Target: TIGR02301 family protein from unclassified Alphaproteobacteria, possibly one domain of it.

Target sequence: MTRFALLCAGALLLAAPAHAQDPEQAPPEPRSAPLHLISELAETLGRAHAIRTVCNGDDDGTWRNYMLNMMSYEAPSGPRRAALTEAFNRGYRSQSRDTPSCNGSSPAIEASIASRGKELADTIARSYMD

Starting nanobody and first template, numbered sequentially along the chain: QVQLQESGGGLVQAGGSLRLSCAASGSTGIPYLMGWYRQAPGKEREFVAAIYRLGRTKYADSVKGRFTISRDNAKNTVYLQMNSLKPEDTAVYYCAVKDEVLPSPRYWGQGTQVTVSS

Co-folded model of the target and the binder:
């Protein structure tokens, strides 16, 4: 269920440094997901982390580790990484407020959030193909 | 901007007890992780104990069974109950807070001196 678009690997594109001086003929820049989509995915992962940890404890890193791995490809540094980090933390805070304790609805809530995350990841993956 | 104020340090004889407190202000909510570090003269700062928002705790091996960390989320305050103190526990104790889950700055207090005399 967790096949996210950031596993799609435009990442191996290397610039041809010495031979691509004309800007119109420069090697293509490595692709990155549109910021609004990847930020929404980051926020969704934060919400999932809140549900996971309220039920399993703060040391369950399933969604946090996924987020860190995704950022290593999509936002290794700079303002883009800061934006995704904030989106994740915002999702965590929002979901923690809405679901302050584990209850019988928590698995269904996490499944719904994960399904939205998969939708976003699939949309991002398609944007790389187009 | 999280600001931290420690209190409760002092001088105590070996075998005694102290209770440290640290109040956090300026957090965006309930801090994700609160804890204590200590630094003895000439040594590196070392981890003592931490408590997560939901109450899970972690301790350094050197303090397990003697120290108890707790938090009051209504007051954004963390406590360290230190029992059976030893001269080796002599250090400046620092409160530390991470406000958020993902990498955010770790905020530090000014420190409170704990001195355990033999």
């Amino acid at each position: 269920m967790t096949r996210f678009a950031l596993l799609c690997a435009g990442a191996l594109l290397l610039a041809a440094p010495a031979h691509a001086q004309d800007p119109e003929q420069a090697p293509p820049e490595p692709r990155s997901a549109p910021l609004h989509l990847i930020s929404e995915l980051a926020e969704t992962l934060g919400r999932a982390h809140a549900i996971r940890t309220v039920c399993n404890g703060d040391d369950d890193g399933t969604w946090r580790n996924y987020m860190l791995n995704m950022m290593s490809y999509e936002a290794p540094s700079g303002p883009r990484r800061a934006a995704l980090t904030e989106a994740f933390n915002r999702g965590y805070r929002s979901q923690s407020r809405d679901t302050p304790s584990c209850n019988g609805s928590s698995p269904a809530i996490e499944a719904s959030i994960a399904s939205r995350g998969k939708e976003l990841a699939d949309t991002i993956a398609r944007s790389y193909m187009d | 901007q999280v600001q931290l104020q420690e209190s409760g340090g002092g001088l105590v004889q070996a075998g005694g007890s102290l209770r440290l407190s640290c109040a956090a202000s300026g957090s965006t909510g309930i801090p994700y992780l609160m804890g204590w570090y200590r630094q003895a003269p000439g040594k590196e700062r070392e981890f003592v104990a931490a408590i997560y928002r939901l109450g899970r705790t972690k301790y350094a091996d050197s303090v397990k069974g003697r120290f108890t960390i707790s938090r009051d989320n209504a007051k954004n305050t963390v406590y360290l109950q230190m029992n059976s103190l030893k001269p080796e526990d002599t250090a400046v104790y620092y409160c530390a807070v991470k406000d958020e889950v993902l990498p955010s700055p770790r905020y530090w207090g000014q420190g409170t001196q704990v001195t355990v005399s033999s």

No binding was measured for this document; every structure and every outcome in it is computed.

## Design 1: CDR2 and CDR3

Problem: Could Tyr52Phe/Arg56Ser/Glu100Leu/Leu102Phe boost the avidity of the binder for the target?

Solution: No, it is predicted to reduce binding, and the template stays. In the template, Tyr52 and Arg56 in CDR2 meet the target's Asp58 and Asp59, Arg56 through a salt bridge. In CDR3, Glu100 pairs with the target's Arg93, while Leu102 fills a patch formed by Arg64, Met67, Leu68 and Phe88. The variant has no reliable modelled pose, so its new contacts are unknown. One possible reason is that the greasy Leu100 has no polar group to offer Arg93.

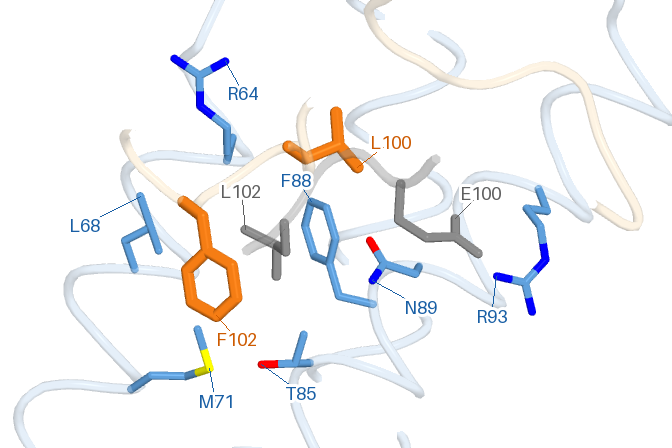
Close-up of Leu102Phe and Glu100Leu laid onto the earlier design's pose, old side chains gray, new ones orange, and target residues including Arg64, Phe88 and Arg93 blue. These views use one predicted model apiece and draw its polar contacts as dashes; the text counts only contacts that most of the models share.

## Design 2: CDR2 and CDR3

Problem: Does Arg53Leu/Leu54Arg/Glu100Gly/Val101Leu make this binder a better binder?

Solution: No, a far worse one is predicted, and the template is unchanged. Arg53 hydrogen-bonds to the target's Ser96, and the binder's Leu54 rests on Val54 and Asp58. Val101 sits among His49, Arg64, Phe88 and Tyr92. The variant's pose is too uncertain to show what replaces these contacts. Gly100 has no side chain to offer Arg93, which may contribute.

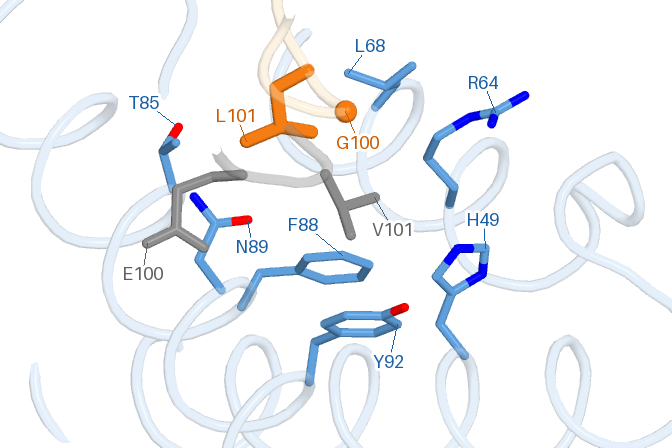
Close-up of Val101Leu and Glu100Gly laid onto the earlier design's pose, with target residues including His49, Phe88, Asn89 and Tyr92.

## Design 3: CDR2 and CDR3

Problem: Can you tell me, please, whether binding to the target gets worse or better with the Lys58Arg/Glu100Gln variant?

Solution: Worse, most likely, so neither mutation is kept. Lys58, in CDR2, has no steady contact with the target in the template. Glu100 lies against Asn89 and forms a salt bridge with Arg93. Gln100 is neutral, so it cannot keep that bridge, though it stays polar. The variant lacks a dependable pose and the two mutations cannot be told apart, so the cause of the predicted loss stays open.

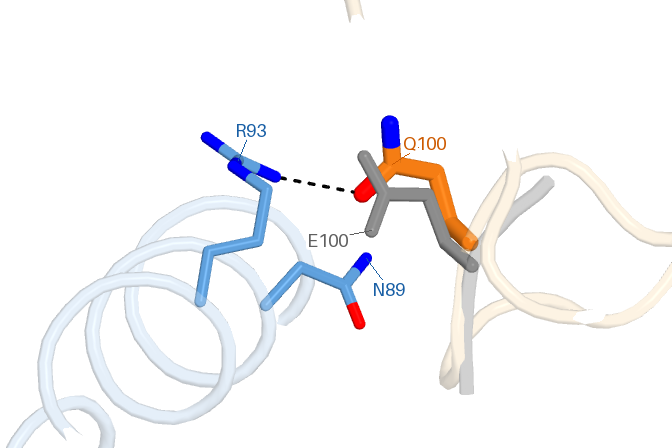
Close-up of Glu100Gln with the target's Asn89 and Arg93.

## Design 4: CDR3

Problem: Explain whether the Glu100Gln/Pro105Asp variant gains or loses affinity for the target compared with the running best.

Solution: It gains affinity, by prediction, and both mutations pass into the new template. Gln100 remains against Asn89 and exchanges the salt bridge with Arg93 for a hydrogen bond. Position 105 has no steady target contact before or after. Gln100 is therefore tolerated here, probably because it is still polar enough to bond with Arg93, but the contacts do not explain why the design improves.

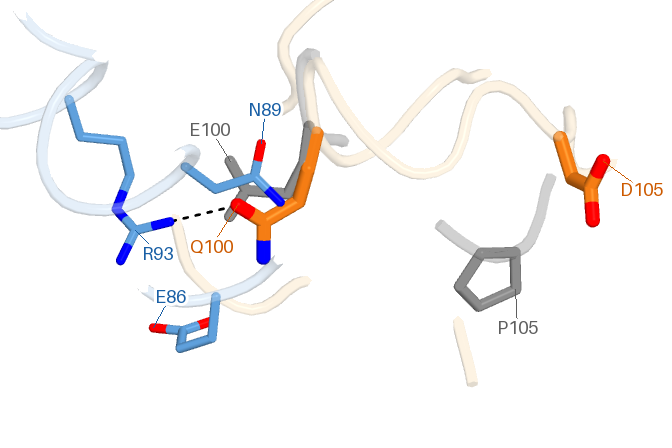
Close-up of Glu100Gln and Pro105Asp with the target's Glu86, Asn89 and Arg93.

## Design 5: all three CDRs

Problem: Could Tyr32Leu/Arg53Thr/Arg56Asn/Pro103His boost the avidity of the binder for the target?

Solution: No, the prediction is a large drop in binding, and the template stands. Tyr32, in CDR1, lies against the target's Tyr92, and Arg56 against Gly57. Arg53 only grazes Ser96, and Pro103 makes slight contact with Thr85 and Asn89. The variant's own contacts cannot be read with confidence. Asn56 is shorter than arginine and may lose its hold on the loop around Gly57.

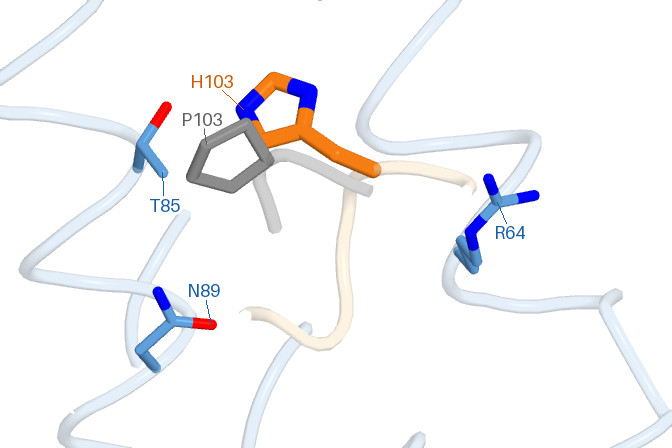
Close-up of Pro103His with the target's Arg64, Thr85 and Asn89.

## Design 6: CDR1 and CDR3

Problem: Does Tyr32Phe/Asp99Val make this binder a better binder?

Solution: No, a worse one, according to the prediction, and the template is retained. Tyr32 touches Tyr92, while Asp99 has no steady partner on the target. Phe32 keeps the aromatic ring and loses only the hydroxyl, so a loss is not obvious from the contacts. With no trustworthy pose for the variant, the cause stays open.

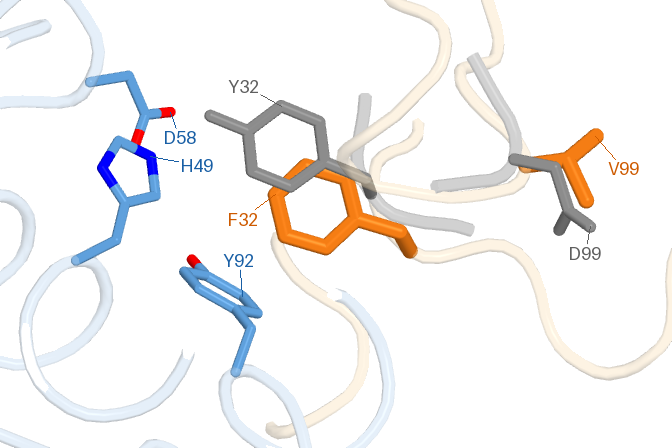
Close-up of Tyr32Phe and Asp99Val with the target's His49, Asp58 and Tyr92.

## Design 7: CDR2 and CDR3

Problem: Can you tell me, please, whether binding to the target gets worse or better with the Arg53Thr/Gln100Arg/Leu102His variant?

Solution: Far worse, most likely, and nothing is carried forward. Gln100 hydrogen-bonds to Arg93, and Leu102 sits on Arg64, Leu68 and Phe88 while its backbone bonds to Asn89. Arg53 makes only a light contact with Ser96. The model gives the variant no settled pose. Arg100 would bring a positive charge towards the target's Arg93, and that repulsion may hurt.

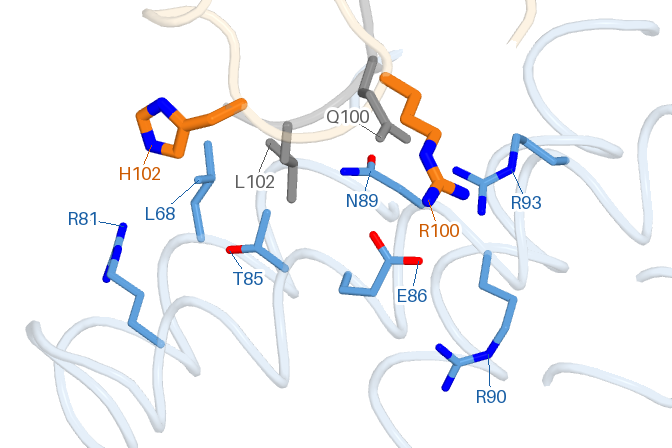
Close-up of Leu102His and Gln100Arg laid onto the earlier design's pose, with target residues including Leu68, Asn89 and Arg93.

## Design 8: CDR1 and CDR2

Problem: Explain whether the Tyr32Trp/Arg53Leu variant gains or loses affinity for the target compared with the running best.

Solution: It is predicted to lose affinity, by a large margin, and the template does not change. Tyr32 rests on Tyr92, and Arg53 has its slight contact with Ser96. What the new residues touch is unclear. Trp32 is bulkier than tyrosine and may crowd Tyr92, though Arg53Leu could equally be involved.

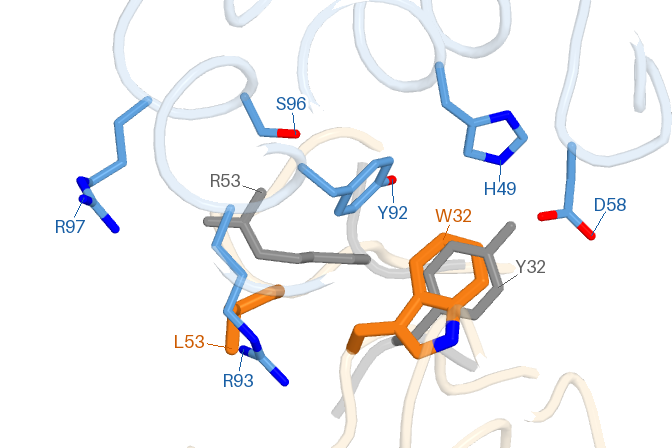
Close-up of Tyr32Trp and Arg53Leu with target residues including Tyr92, Arg93 and Ser96.

## Design 9: CDR2 and CDR3

Problem: Could Arg53Glu/Leu54Gly/Arg106Tyr boost the avidity of the binder for the target?

Solution: Yes, it is predicted to boost binding, and all three mutations join the template. Glu53 leaves Ser96 and lightly meets Tyr92. Gly54 gives up the contact that Leu54 made with the target's Val54. Position 106 has no steady contact either way. Meanwhile the binder's unchanged Arg56 gains a salt bridge with Asp58, an attraction that may outweigh the lost leucine contact.

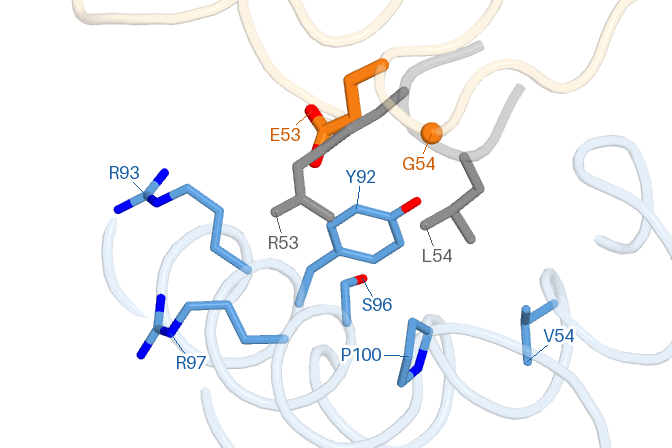
Close-up of Leu54Gly and Arg53Glu with target residues including Val54, Tyr92 and Ser96.

## Design 10: CDR1 and CDR2

Problem: Does Gly29Leu/Tyr32Asp/Lys58Arg make this binder a better binder?

Solution: No, a far worse one is predicted, and the template remains. Asp32 makes only faint contact with Tyr92 and Arg93, where Tyr32 lay firmly on Tyr92. Position 58 moves its salt bridge from Asp59 to Asp58, Arg56 loses its own bridge with Asp58, and Tyr52 gains a hydrogen bond there. Leu29 touches nothing steadily. In this pose, the smaller Asp32 may not make up for the lost ring.

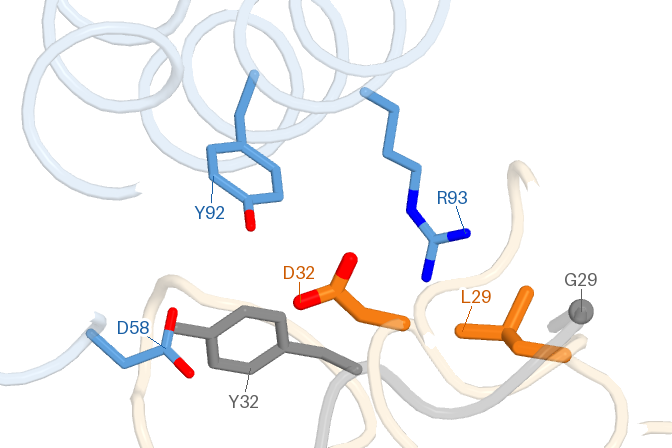
Close-up of Tyr32Asp and Gly29Leu with the target's Asp58, Tyr92 and Arg93.

## Design 11: CDR2 and CDR3

Problem: Can you tell me, please, whether binding to the target gets worse or better with the Tyr52Phe/Val101Gly/Leu102Lys variant?

Solution: Far worse, most likely, and the template holds. Tyr52 lies on Asp58, Val101 on Phe88 and Tyr92, and Leu102 on Arg64, Leu68 and Phe88. The backbones of both CDR3 residues bond to Asn89. No firm contacts can be assigned to the variant. Lys102 would place a positive charge near Arg64 and in a largely greasy patch, a likely poor match.

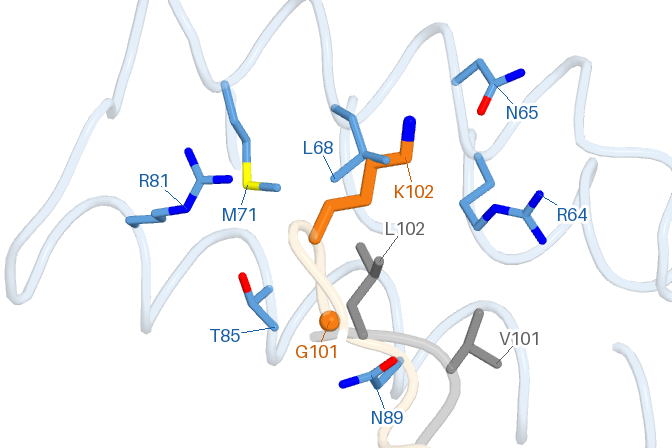
Close-up of Leu102Lys and Val101Gly laid onto the earlier design's pose, with target residues including Arg64, Leu68 and Asn89.

## Design 12: CDR2 and CDR3

Problem: Explain whether the Glu53Leu/Asp99Leu/Gln100Leu variant gains or loses affinity for the target compared with the running best.

Solution: It loses affinity, heavily by prediction, and no mutation is kept. Glu53 has a light contact with Tyr92, Asp99 has none that is steady, and Gln100 sits on Asn89 and bonds to Arg93. The variant's pose is unreliable. Leu100 cannot form that hydrogen bond, which may be part of the loss.

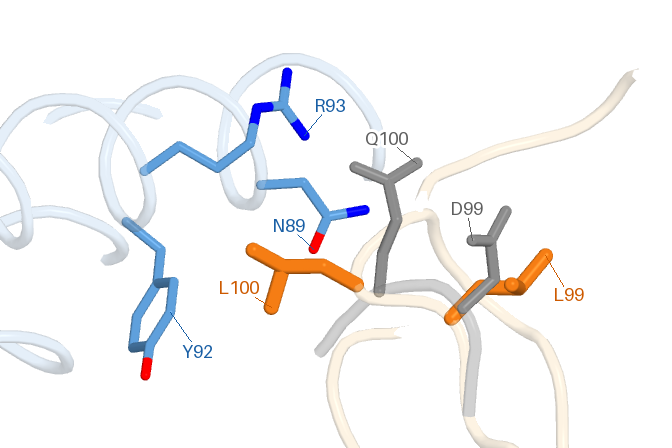
Close-up of Gln100Leu and Asp99Leu laid onto the earlier design's pose, with the target's Asn89, Tyr92 and Arg93.

## Design 13: CDR2 and CDR3

Problem: Could Glu53Leu/Asp99Leu/Gln100Leu/Val101Leu boost the avidity of the binder for the target?

Solution: No, much weaker binding is predicted, and the template stays in place. This is the previous variant plus Val101Leu. Val101 touches Phe88 and Tyr92, and its backbone bonds to Asn89. The larger Leu101 brings no evident rescue, but since the other three mutations already come with a large predicted loss, its own effect cannot be judged.

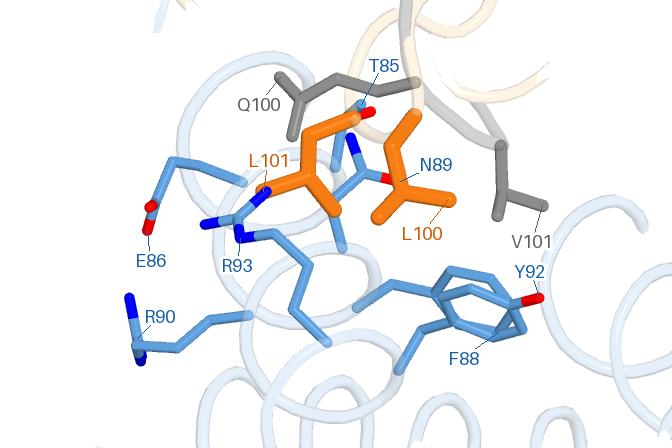
Close-up of Val101Leu and Gln100Leu laid onto the earlier design's pose, with target residues including Phe88, Asn89 and Arg93.

## Design 14: CDR1

Problem: Does Gly29Leu/Tyr32Asp make this binder a better binder?

Solution: No, a worse one is expected, and the template is kept. This is design 10 without Lys58Arg, and the predicted loss is smaller. Asp32 again only brushes Tyr92 and Arg93, and Lys58 loses its salt bridge with Asp59. Tyr52 gains a hydrogen bond to Asp58, and Leu102 a contact with Thr85. The lost ring and salt bridge may outweigh these gains.

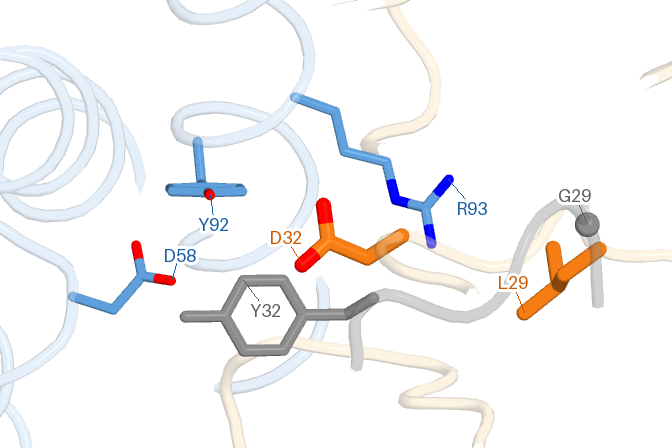
Close-up of Tyr32Asp and Gly29Leu with the target's Asp58, Tyr92 and Arg93.

## Design 15: all three CDRs

Problem: Can you tell me, please, whether binding to the target gets worse or better with the Tyr32Asp/Leu33Ile/Lys58Arg/Asp99Leu variant?

Solution: Better, most likely, and all four mutations enter the template. Asp32 now lies on Tyr92 and forms a salt bridge with Arg93. Ile33 touches Asp58, Arg58 pairs with Asp58 instead of Asp59, and Leu99 grazes Arg93. Glu53 settles on Arg93 and pairs with Arg97, and Tyr52 bonds to Asp58, though Arg56 loses its bridge there. Acidic residues facing the target's arginines plausibly help.

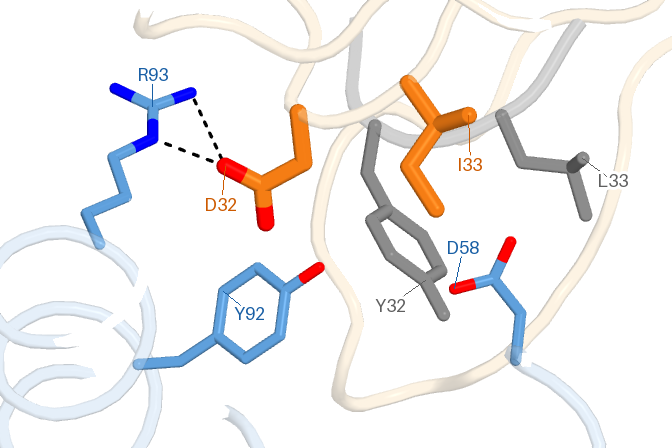
Close-up of Tyr32Asp and Leu33Ile with the target's Asp58, Tyr92 and Arg93.

## Design 16: CDR1 and CDR3

Problem: Explain whether the Gly29Leu/Lys98Val variant gains or loses affinity for the target compared with the running best.

Solution: It gains affinity, by prediction, and both mutations are carried forward. Neither position has a steady target contact before or after, so the contacts do not explain the gain. Gly29Leu is at least tolerated in this template.

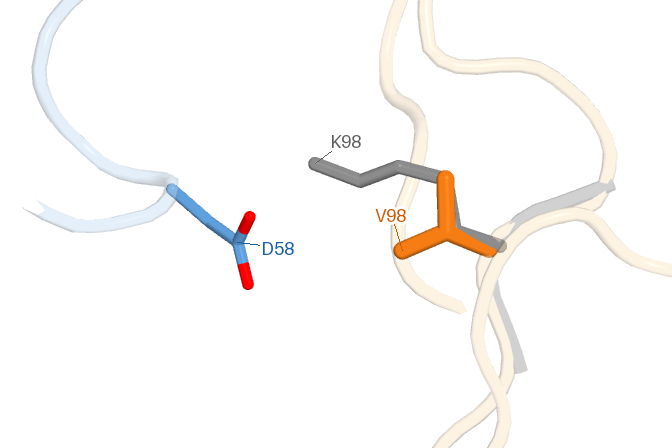
Close-up of Lys98Val with the target's Asp58.

## Design 17: CDR1 and CDR3

Problem: Could Pro31Gln/Ser104Asp boost the avidity of the binder for the target?

Solution: No, binding is predicted to fall by a wide margin, and the template is unchanged. Pro31 skims Arg93, and Ser104 lies against Arg64. An acidic Asp104 might seem to suit Arg64, yet the prediction goes the other way. Without a confident model of the variant, the reason is unknown.

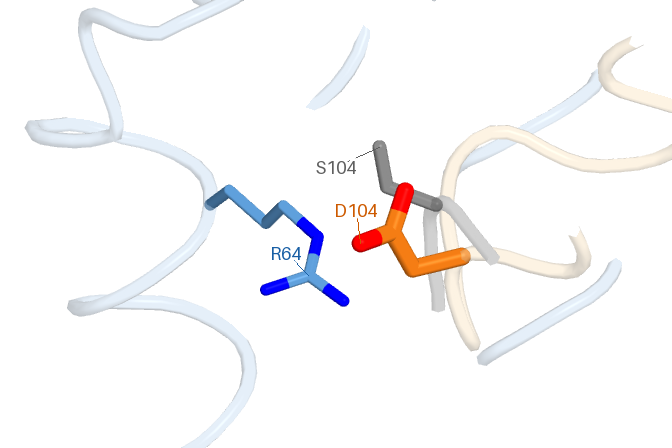
Close-up of Ser104Asp with the target's Arg64.

## The overall best

The best design is number 16, predicted to bind far better than the starting nanobody.

Final sequence: QVQLQESGGGLVQAGGSLRLSCAASGSTLIPDIMGWYRQAPGKEREFVAAIYEGGRTRYADSVKGRFTISRDNAKNTVYLQMNSLKPEDTAVYYCAVVLQVLPSDYYWGQGTQVTVSS

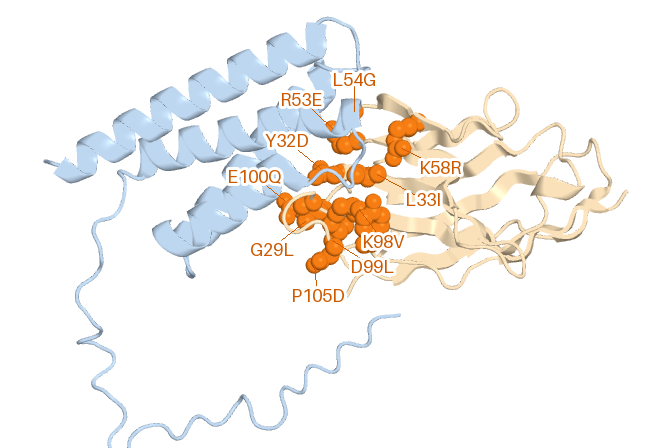
The whole final complex, target pale blue and binder pale orange, with side chains that differ from the start as orange spheres.

## What this target wants from a binder

Problem: Which positions carry the interface, and what does each need?

Solution: The predictions favor a greasy CDR3 center flanked by charged and polar residues. Leu102 fits the patch of Arg64, Leu68, Thr85 and Phe88, and Val101 meets His49 and Tyr92; every replacement tried at either position came in a losing combination. At 100, polar Gln works beside Asn89, while Leu, Gly and Arg appear only in losing designs.

Acidic residues at 32 and 53 suit Arg93 and Arg97, although Asp32 pays off only alongside Leu33Ile, Lys58Arg and Asp99Leu. Near the target's acidic loop, Arg58 pairs with Asp58, Tyr52 bonds to it, and Arg56 reaches Val54 and Pro100. Small Ser104 is best left alone.

What to avoid, as far as grouped mutations can show, is positive charge at 100 or 102, leucine at 53 or 100, and shortened side chains at 56.